# Redesigning a nanobody against phosphoenolpyruvate–glycerone phosphotransferase

Our target is phosphoenolpyruvate–glycerone phosphotransferase from Oscillospiraceae.

Target sequence: MELTKENAQSFLLYLCEEMPKQEKRFCELDSVVGDGDHGVTITRGFTAAKEAVSSCNGTPEDLFAEMGDAMMAAMGGAIGPIYGTLFRAFSQAVSGKSRLSTEGLGDMFQQGLEEIKMVANVKEGQKTLVDALSPASAALRESAEKGFSPAEAMRQAACAAEEGAQATANMIARKGRARFLGEKSLGHQDAGATSLAELVRLMAEFLENQEGISI

Starting nanobody, numbered sequentially along the chain: QVQLVESGGSLVQPGGSLRLSCAASGRFFSSLAMGWFRQAPGKEREFVAAIDHSGSSTNYADSAKGRFTLSRDNTKNTVYLQMNSLKPDDTAVYYCAAIVWGLDRDYFDDDGYWGQGTQVTVSS

Modelled complex:
Amino acid sequence: MELTKENAQSFLLYLCEEMPKQEKRFCELDSVVGDGDHGVTITRGFTAAKEAVSSCNGTPEDLFAEMGDAMMAAMGGAIGPIYGTLFRAFSQAVSGKSRLSTEGLGDMFQQGLEEIKMVANVKEGQKTLVDALSPASAALRESAEKGFSPAEAMRQAACAAEEGAQATANMIARKGRARFLGEKSLGHQDAGATSLAELVRLMAEFLENQEGISI
Amino acid sequence: QVQLVESGGSLVQPGGSLRLSCAASGRFFSSLAMGWFRQAPGKEREFVAAIDHSGSSTNYADSAKGRFTLSRDNTKNTVYLQMNSLKPDDTAVYYCAAIVWGLDRDYFDDDGYWGQGTQVTVSS
């Protein structure tokens, strides 16, 4: 993936335009184990990020940072800090680079995963966004070892994130509001893991379109 | 890693005022909800107040409402608790805490980051 201002901006704007289209789906998932507002919060965050990214004239590092900052400011609850931390970590990972190799994408996701686990004091198996992000990060590292292109690798990560999100239905929530449901959270996918999986799927779509790969 | 250091605890007379500060180290302060808890001798630790990462939402215990004001300065990585109209019942060690998961006391469990505490004594 080329890290020009124009390409980084197009990448982030694609995510900001597409994520709100899933608002109803995310709210429906969140209604079972949460407040039913995850989709509204996602839309608010990505709408604010669209404005910040559109008006930013900085480097790719600045674009990713502006997205993270805008999301953090606009989104309430835990999702704001978590998504904000993700994009701030991505900003640090792209700093001073002219491109992202498949290995670079793996390093970027691993850094985001590690920072989210620290800020939220969370680990795998606790029914959170991490349960989609962790498999996605592992899939990118494996794809780098296999010599996959960025688009091929991100498609593998999208599949892994989707499987991780689905697997959260078999977990008892240990974090957030859903923690107080105990075993009543079983049978239901975590809304945060599902929105993260959708984000990774959109990243794969963008890269596939750039590489001329049709799904 | 997040480390929290409280300051500003002292001896004050009933009806007096005191401002507590909590300084955070690390780069995650702007991502964290911040809270204050207190523990009097022989009592369980109790929730006082919490403020979200942006400063836009607050939650106060009933004992703090109208007397205490929580604020934050993300440029200084610091949260403040302004305590007015202090009563002897406010005597406690005050702890700063940080978490992502929300403002309700039940979210500040063993998974949160905690400071060492600062002593507040309200006595004539």
């Amino acid at each position: 993936m080329e890290l020009t201002k124009e390409n980084a901006q197009s990448f982030l704007l694609y995510l900001c335009e597409e994520m709100p289209k899933q608002e109803k789906r995310f709210c429906e998932l969140d209604s079972v184990v949460g407040d039913g507002d995850h989709g509204v919060t996602i839309t608010r965050g990505f709408t604010a990020a669209k404005e910040a990214v559109s008006s930013c004239n900085g480097t790719p590092e600045d674009l990713f940072a502006e997205m993270g900052d805008a999301m953090m400011a606009a989104m309430g609850g835990a999702i704001g800090p978590i998504y904000g931390t993700l994009f701030r970590a991505f900003s640090q990972a792209v700093s001073g680079k002219s491109r992202l190799s498949t290995e670079g994408l793996g390093d970027m996701f691993q850094q985001g995963l590690e920072e989210i686990k620290m800020v939220a004091n969370v680990k795998e198996g606790q029914k959170t966004l991490v349960d989609a992000l962790s498999p996605a990060s592992a899939a990118l590292r494996e794809s780098a070892e296999k010599g996959f292109s960025p688009a091929e690798a991100m498609r593998q990560a999208a599949c892994a994130a989707e499987e991780g999100a689905q697997a959260t239905a078999n977990m008892i929530a240990r974090k957030g509001r859903a923690r107080f449901l105990g075993e009543k959270s079983l049978g239901h996918q975590d809304a945060g893991a599902t929105s993260l999986a959708e984000l990774v799927r959109l990243m794969a779509e963008f890269l596939e379109n750039q590489e001329g790969i049709s799904i | 890693q997040v480390q929290l250091v409280e300051s500003g605890g002292s001896l004050v007379q009933p009806g007096g005022s005191l401002r507590l500060s909590c300084a955070a180290s690390g780069r995650f302060f702007s991502s964290l909800a911040m809270g204050w808890f207190r523990q009097a001798p022989g009592k369980e630790r109790e929730f006082v107040a919490a403020i979200d990462h942006s400063g836009s939402s607050t939650n106060y215990a009933d004992s703090a409402k109208g007397r205490f004001t929580l604020s934050r300065d993300n440029t200084k990585n610091t949260v403040y608790l302004q305590m007015n109209s202090l009563k002897p019942d406010d005597t406690a060690v005050y702890y700063c805490a940080a978490i992502v998961w929300g403002l309700d006391r039940d979210y500040f469990d063993d998974d949160g980051y905690w400071g060492q505490g600062t002593q507040v004594t309200v006595s004539s």

Every structure and every shift in binding here comes from computation, not measurement.

## 1. F28Y

We begin in CDR1, where Phe28 rests against the target's Glu115, Met118 and Val119. With F28Y, the modelled complex seems just as tightly bound. Tyrosine keeps the same partners, so the ring probably matters more than the hydroxyl. We keep phenylalanine.

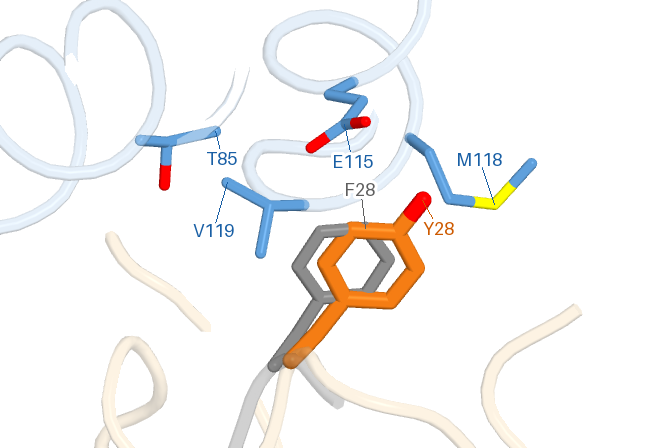
F28Y beside target Glu115, Met118 and Val119, with the old side chain gray, the new one orange and the target's residues blue. Throughout, dashed lines are the polar contacts of just the one model drawn; a bond that most other predictions lack is treated as absent in the text.

## 2. R105E

Next, R105E reverses a CDR3 charge that has no stable partner on the target. The variant's predicted binding parallels that of the starting design. Glutamate finds no partner either, which likely explains the tie, and we set it aside.

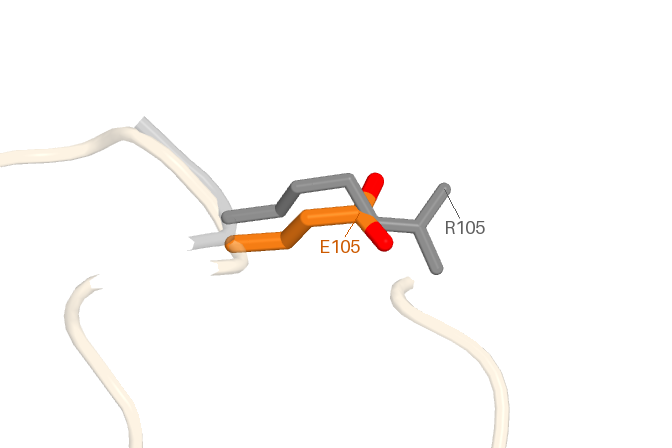
R105E, with no target residue near enough to draw.

## 3. R27Q, S31A and W101L

In CDR1, Arg27 forms a salt bridge with target Glu115, while Ser31 only grazes the surface. In CDR3, Trp101 lies among target Ala78, Ile82, Ala120, Thr128, Lys175 and Gly176, hydrogen-bonding to the Ala120 backbone.

The computed verdict is strongly detrimental, so we drop all three mutations. Ala31 meets target Met72 and Pro81, but the salt bridge disappears, and Leu101 reaches only target Ala78 and Gly176. Leucine lacks the indole's breadth and hydrogen-bond donor, a plausible cause that this step cannot isolate.

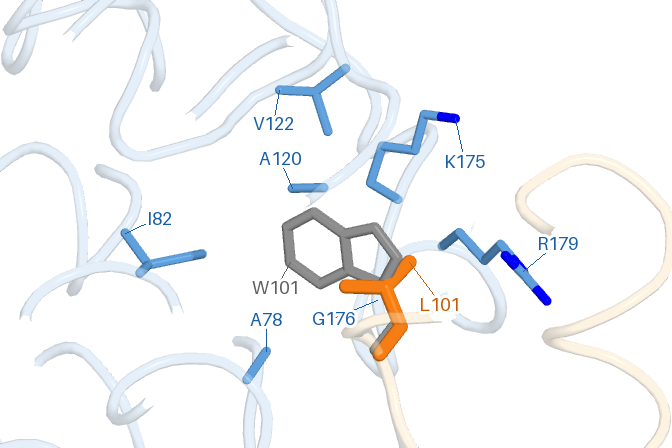
W101L among target Ala78, Ile82, Ala120, Lys175 and Gly176.

## 4. Y107W and Y113D

In CDR3, Tyr107 leans on target Gly176, Arg177 and Phe180, and Tyr113 hydrogen-bonds to the backbone of target Met118. With Y107W and Y113D, the modelled complex seems far more loosely bound, and both tyrosines stay. Trp107 merely brushes target Arg179, and Asp113 loses contact. Tryptophan may fit poorly, aspartate may be too short, or both.

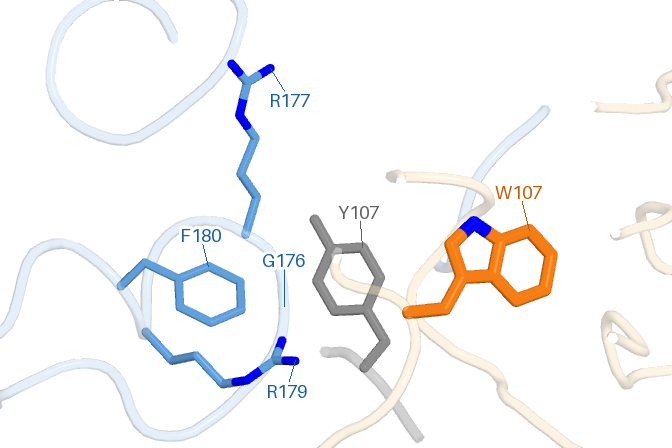
Y107W beside target Gly176, Arg177, Arg179 and Phe180.

## 5. H53Y and G112A

His53, in CDR2, touches target Met72 and Pro81 and hydrogen-bonds to the Met72 backbone. Gly112, in CDR3, grazes target Asn121.

This variant's predicted binding outperforms that of the starting design, making it the best design so far. Tyr53 keeps histidine's contacts and adds target Gly76, while Ala112 remains peripheral. The longer ring may cover this patch better, though we cannot separate the mutations, and some contacts elsewhere lapse, including Ser30's hydrogen bond to target Arg88.

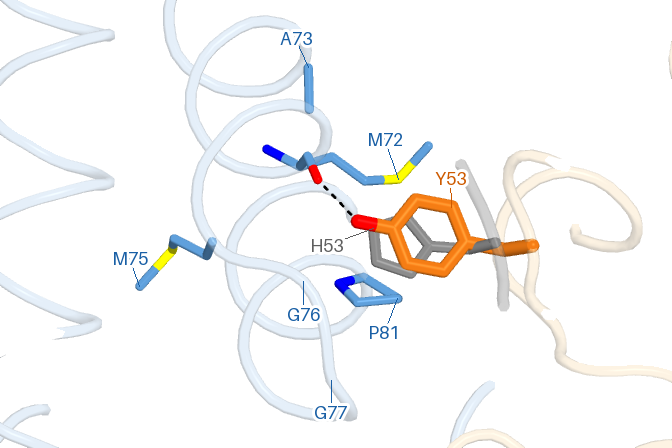
H53Y beside target Met72, Gly76 and Pro81.

## 6. S31V, L32F and R105E

Back in CDR1, Ser31 sits loosely near target Met72, Pro81 and Val119, and Leu32 touches that same valine. Arg105 still has no partner.

The predicted verdict is beneficial, and we carry all three mutations forward. Val31 now nestles against those three nonpolar residues, Phe32 stays on target Val119, and Ser30 regains its hydrogen bond, although a few other contacts fade. R105E was neutral alone, so better hydrophobic filling by the CDR1 pair is the likelier explanation.

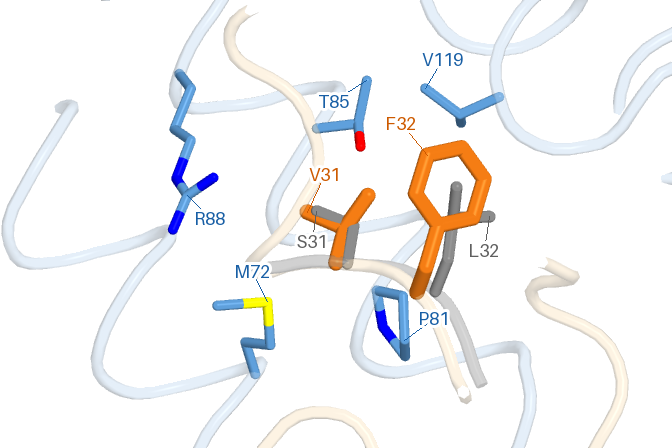
S31V and L32F near target Met72, Pro81 and Val119.

## 7. Y53K and Y107A

Tyr53 now hydrogen-bonds to the target backbone at Met72 and Met75, while Tyr107 lies against target Gly176, Arg177 and Arg179. With Y53K and Y107A, the modelled complex seems more loosely bound, so we keep neither. Lys53 preserves tyrosine's contacts, but Ala107 only skims target Arg179. That points tentatively to the missing ring at 107.

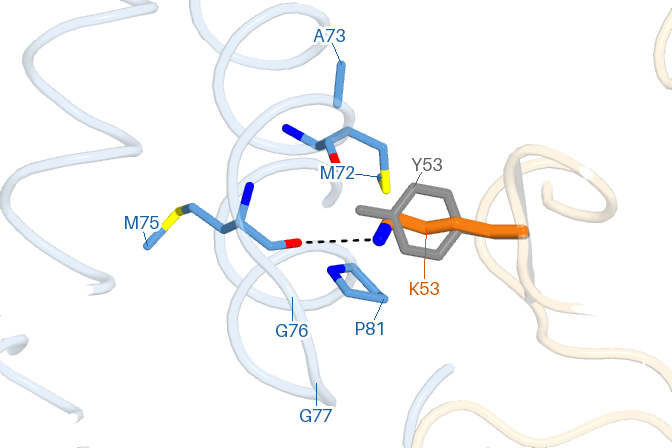
Y53K beside target Met72, Met75 and Pro81.

## 8. F28W, S30D and Y107D

Phe28 covers target Glu115, Met118 and Val119, Ser30 hydrogen-bonds to target Arg88, and Tyr107 sits as before. The variant's predicted binding parallels that of the best design so far, which we retain.

Trp28 covers the same patch, while Asp30 and Asp107 form salt bridges with target Arg88 and Arg179, respectively. Charge pairing may offset the lost tyrosine ring, but a tie can hide opposing effects.

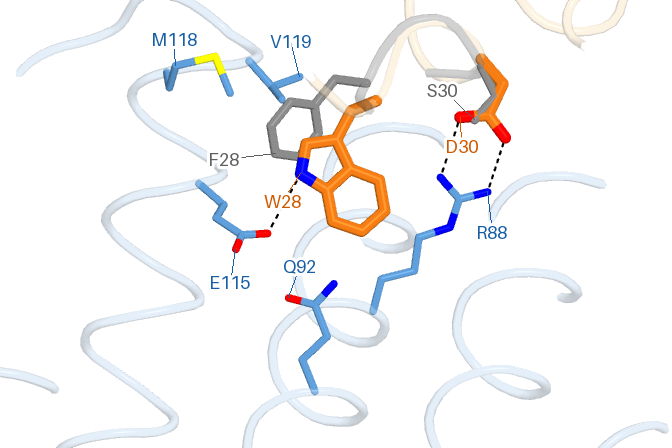
F28W and S30D near target Arg88, Glu115, Met118 and Val119.

## 9. D110I

Asp110, in CDR3, makes no lasting contact with the target. The computed verdict on D110I is detrimental, and aspartate stays. Ile110 hardly reaches target Arg179, yet the loop's contacts shift: Glu105 and Asp109 engage that arginine, while Asp106 lets go of it and of target Phe180. Perhaps Asp110 helps hold the loop's shape.

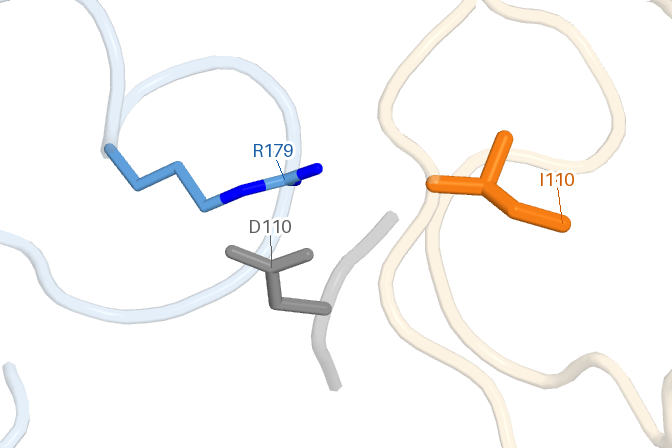
D110I near target Arg179, with the old binder laid onto the new pose.

## 10. Y53E

We return to Tyr53, which rests on target Met72 and Pro81 and bonds to the nearby backbone. With Y53E alone, the modelled complex seems more loosely bound, so tyrosine remains. Glu53 loses the hydrogen bonds and only brushes target Gly77 and Pro81. A carboxylate probably suits neither nonpolar side chains nor backbone carbonyls, to which it cannot donate a hydrogen.

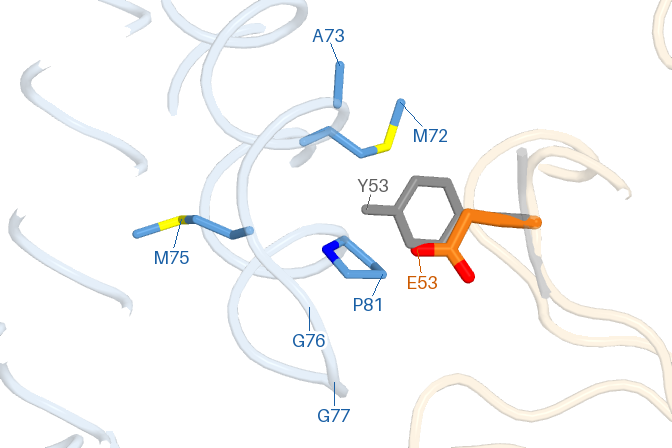
Y53E near target Met72, Gly77 and Pro81.

## 11. L103F

Leu103, in CDR3, has no stable partner on the target. The L103F variant outperforms the best design so far in predicted binding, and we adopt it. Phe103 has no partner either, although Tyr53 picks up packing and a backbone hydrogen bond at target Gly76. The effect may be indirect; contacts at 103 do not explain it.

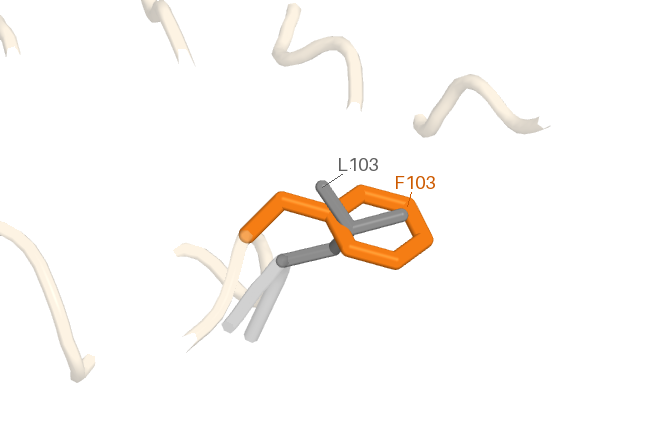
L103F, with no target residue within drawing range.

## 12. D104E, D109E and D110I

Of these CDR3 aspartates, Asp104 is unengaged, Asp109 grazes target Arg179, and Asp110 now grazes target Asn121. The predicted verdict is detrimental, and we discard the set. Glu109 gains a backbone hydrogen bond to target Arg179, but Tyr107 leaves that arginine and Asp111 loses its bond to target Asn121. Given step 9, D110I is our main suspect.

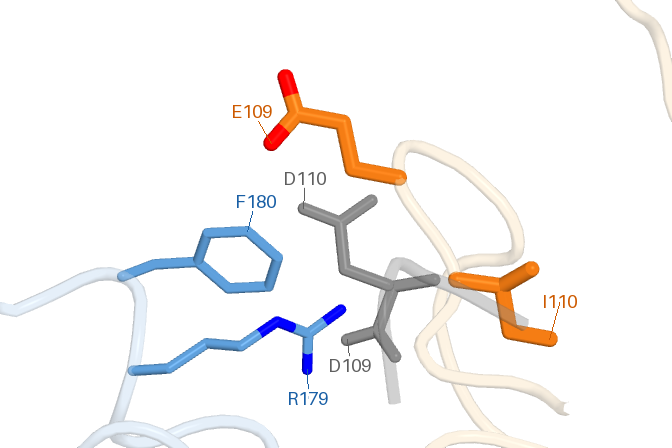
D109E and D110I near target Arg179 and Phe180, with the old binder laid onto the new pose.

## 13. S30A and D110R

Ser30 hydrogen-bonds to target Arg88, and Asp110 remains at the fringe. With S30A and D110R, the modelled complex seems more loosely bound, so neither goes forward. Alanine forfeits the hydrogen bond, and Arg110 finds no partner. Either could be costly, though every variant lacking Asp110 has fallen behind.

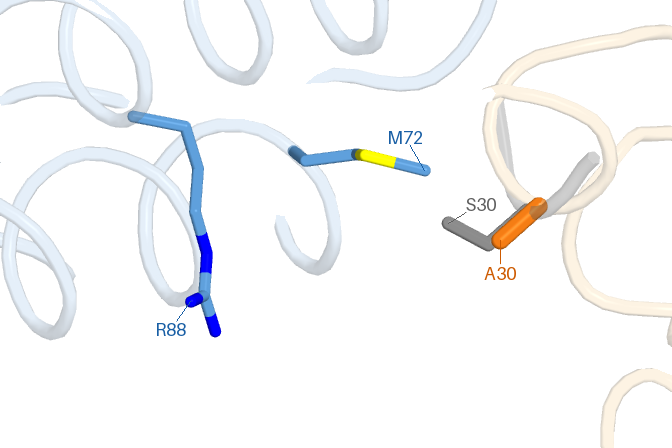
S30A near target Met72 and Arg88.

## 14. V31S, Y53R and F108Y

Val31 spans target Met72, Pro81 and Val119, Tyr53 covers target Met72, Gly76 and Pro81, and Phe108 in CDR3 is unengaged. The variant's predicted binding falls far short of the best design so far, and we leave it behind.

Ser31 keeps only target Met72. Arg53 bonds to the target backbone but no longer covers Gly76, and Tyr108 stays unengaged. Lost nonpolar packing may outweigh arginine's hydrogen bonds.

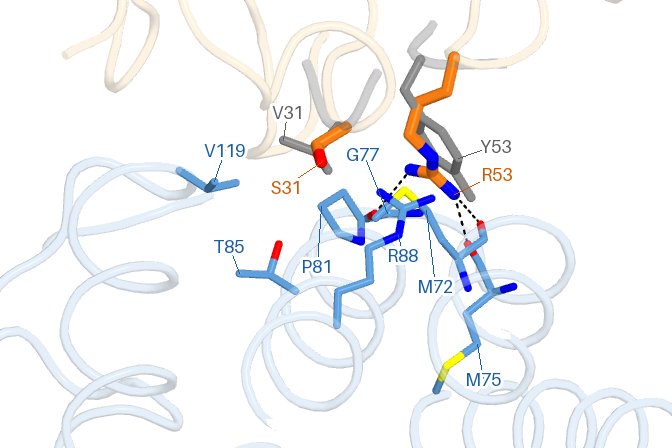
Y53R and V31S near target Met72, Met75, Gly77, Pro81 and Val119.

## 15. F28Y and Y53D

Phe28 still lies on target Glu115, Met118 and Val119, and Tyr53 bonds to the target backbone at Met72 and Gly76. The computed verdict is strongly detrimental, so we keep neither mutation. Tyr28 adds a hydrogen bond to target Glu115, but Asp53 scarcely reaches target Pro81. Since F28Y was neutral earlier, the acid at 53 is probably responsible, echoing step 10.

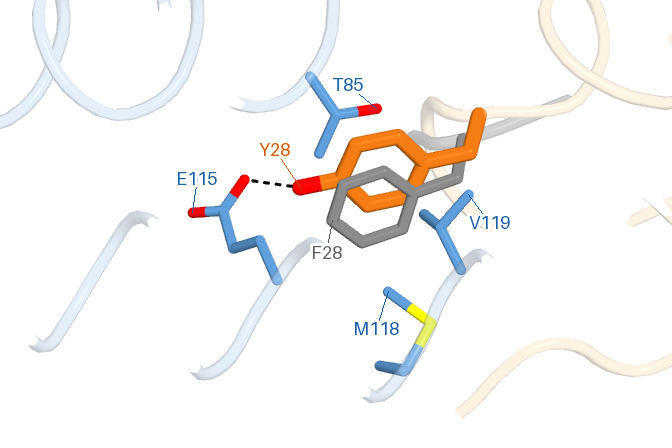
F28Y beside target Glu115, Met118 and Val119.

## 16. D104E

Asp104 has no lasting contact with the target. With D104E, the modelled complex seems just as tightly bound, and we keep aspartate. Glutamate offers the same charge and is equally unengaged, so its extra length probably matters little.

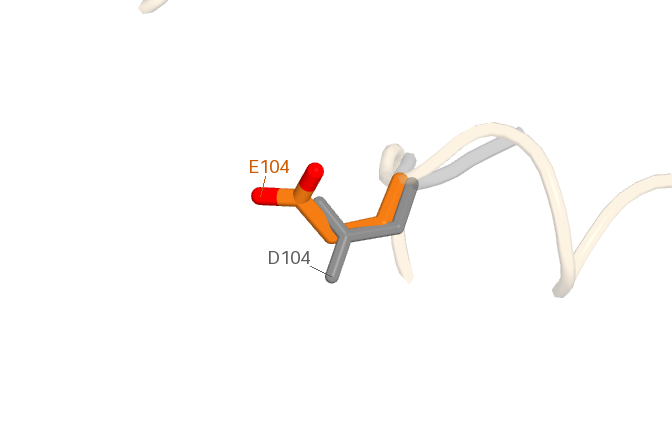
D104E, with no target residue close enough to show.

## What this target wants from a binder

Our best design comes from step 11. It carries S31V, L32F, H53Y, L103F, R105E and G112A, and is predicted to bind far better than the start, with a confidently modelled interface.

Final sequence: QVQLVESGGSLVQPGGSLRLSCAASGRFFSVFAMGWFRQAPGKEREFVAAIDYSGSSTNYADSAKGRFTLSRDNTKNTVYLQMNSLKPDDTAVYYCAAIVWGFDEDYFDDDAYWGQGTQVTVSS

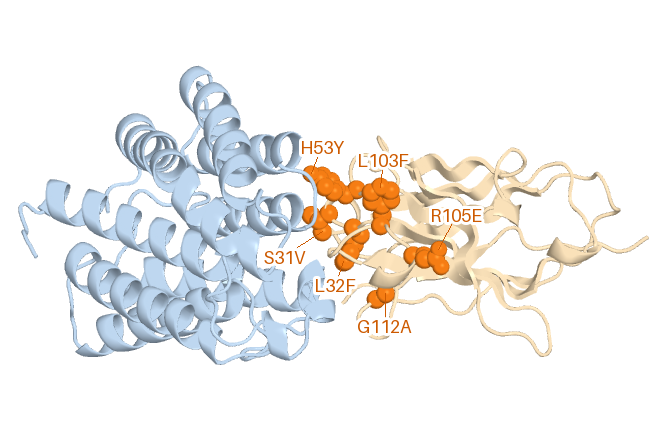
The final complex, with the target pale blue, the binder pale orange and the mutated side chains as orange spheres.

The predictions favor nonpolar coverage of target Met72, Pro81, Met118 and Val119. On the binder, that means an aromatic ring at 28, valine and phenylalanine together at 31 and 32, and tyrosine at 53, which combines packing with backbone hydrogen bonds. Nearby, Arg27 and Ser30 supply polar partners for target Glu115 and Arg88.

In CDR3, they favor keeping the broad Trp101 and the tyrosines at 107 and 113, although none was changed alone and one variant tolerates Asp107. Asp106 and Asp111 hold target Arg179 and Lys175, respectively.

They disfavor acids at 53, replacing Asp110, and combinations that shrink Val31 or Trp101. And as Phe103 and Asp110 remind us, a residue can shift predicted binding with almost no target contact of its own.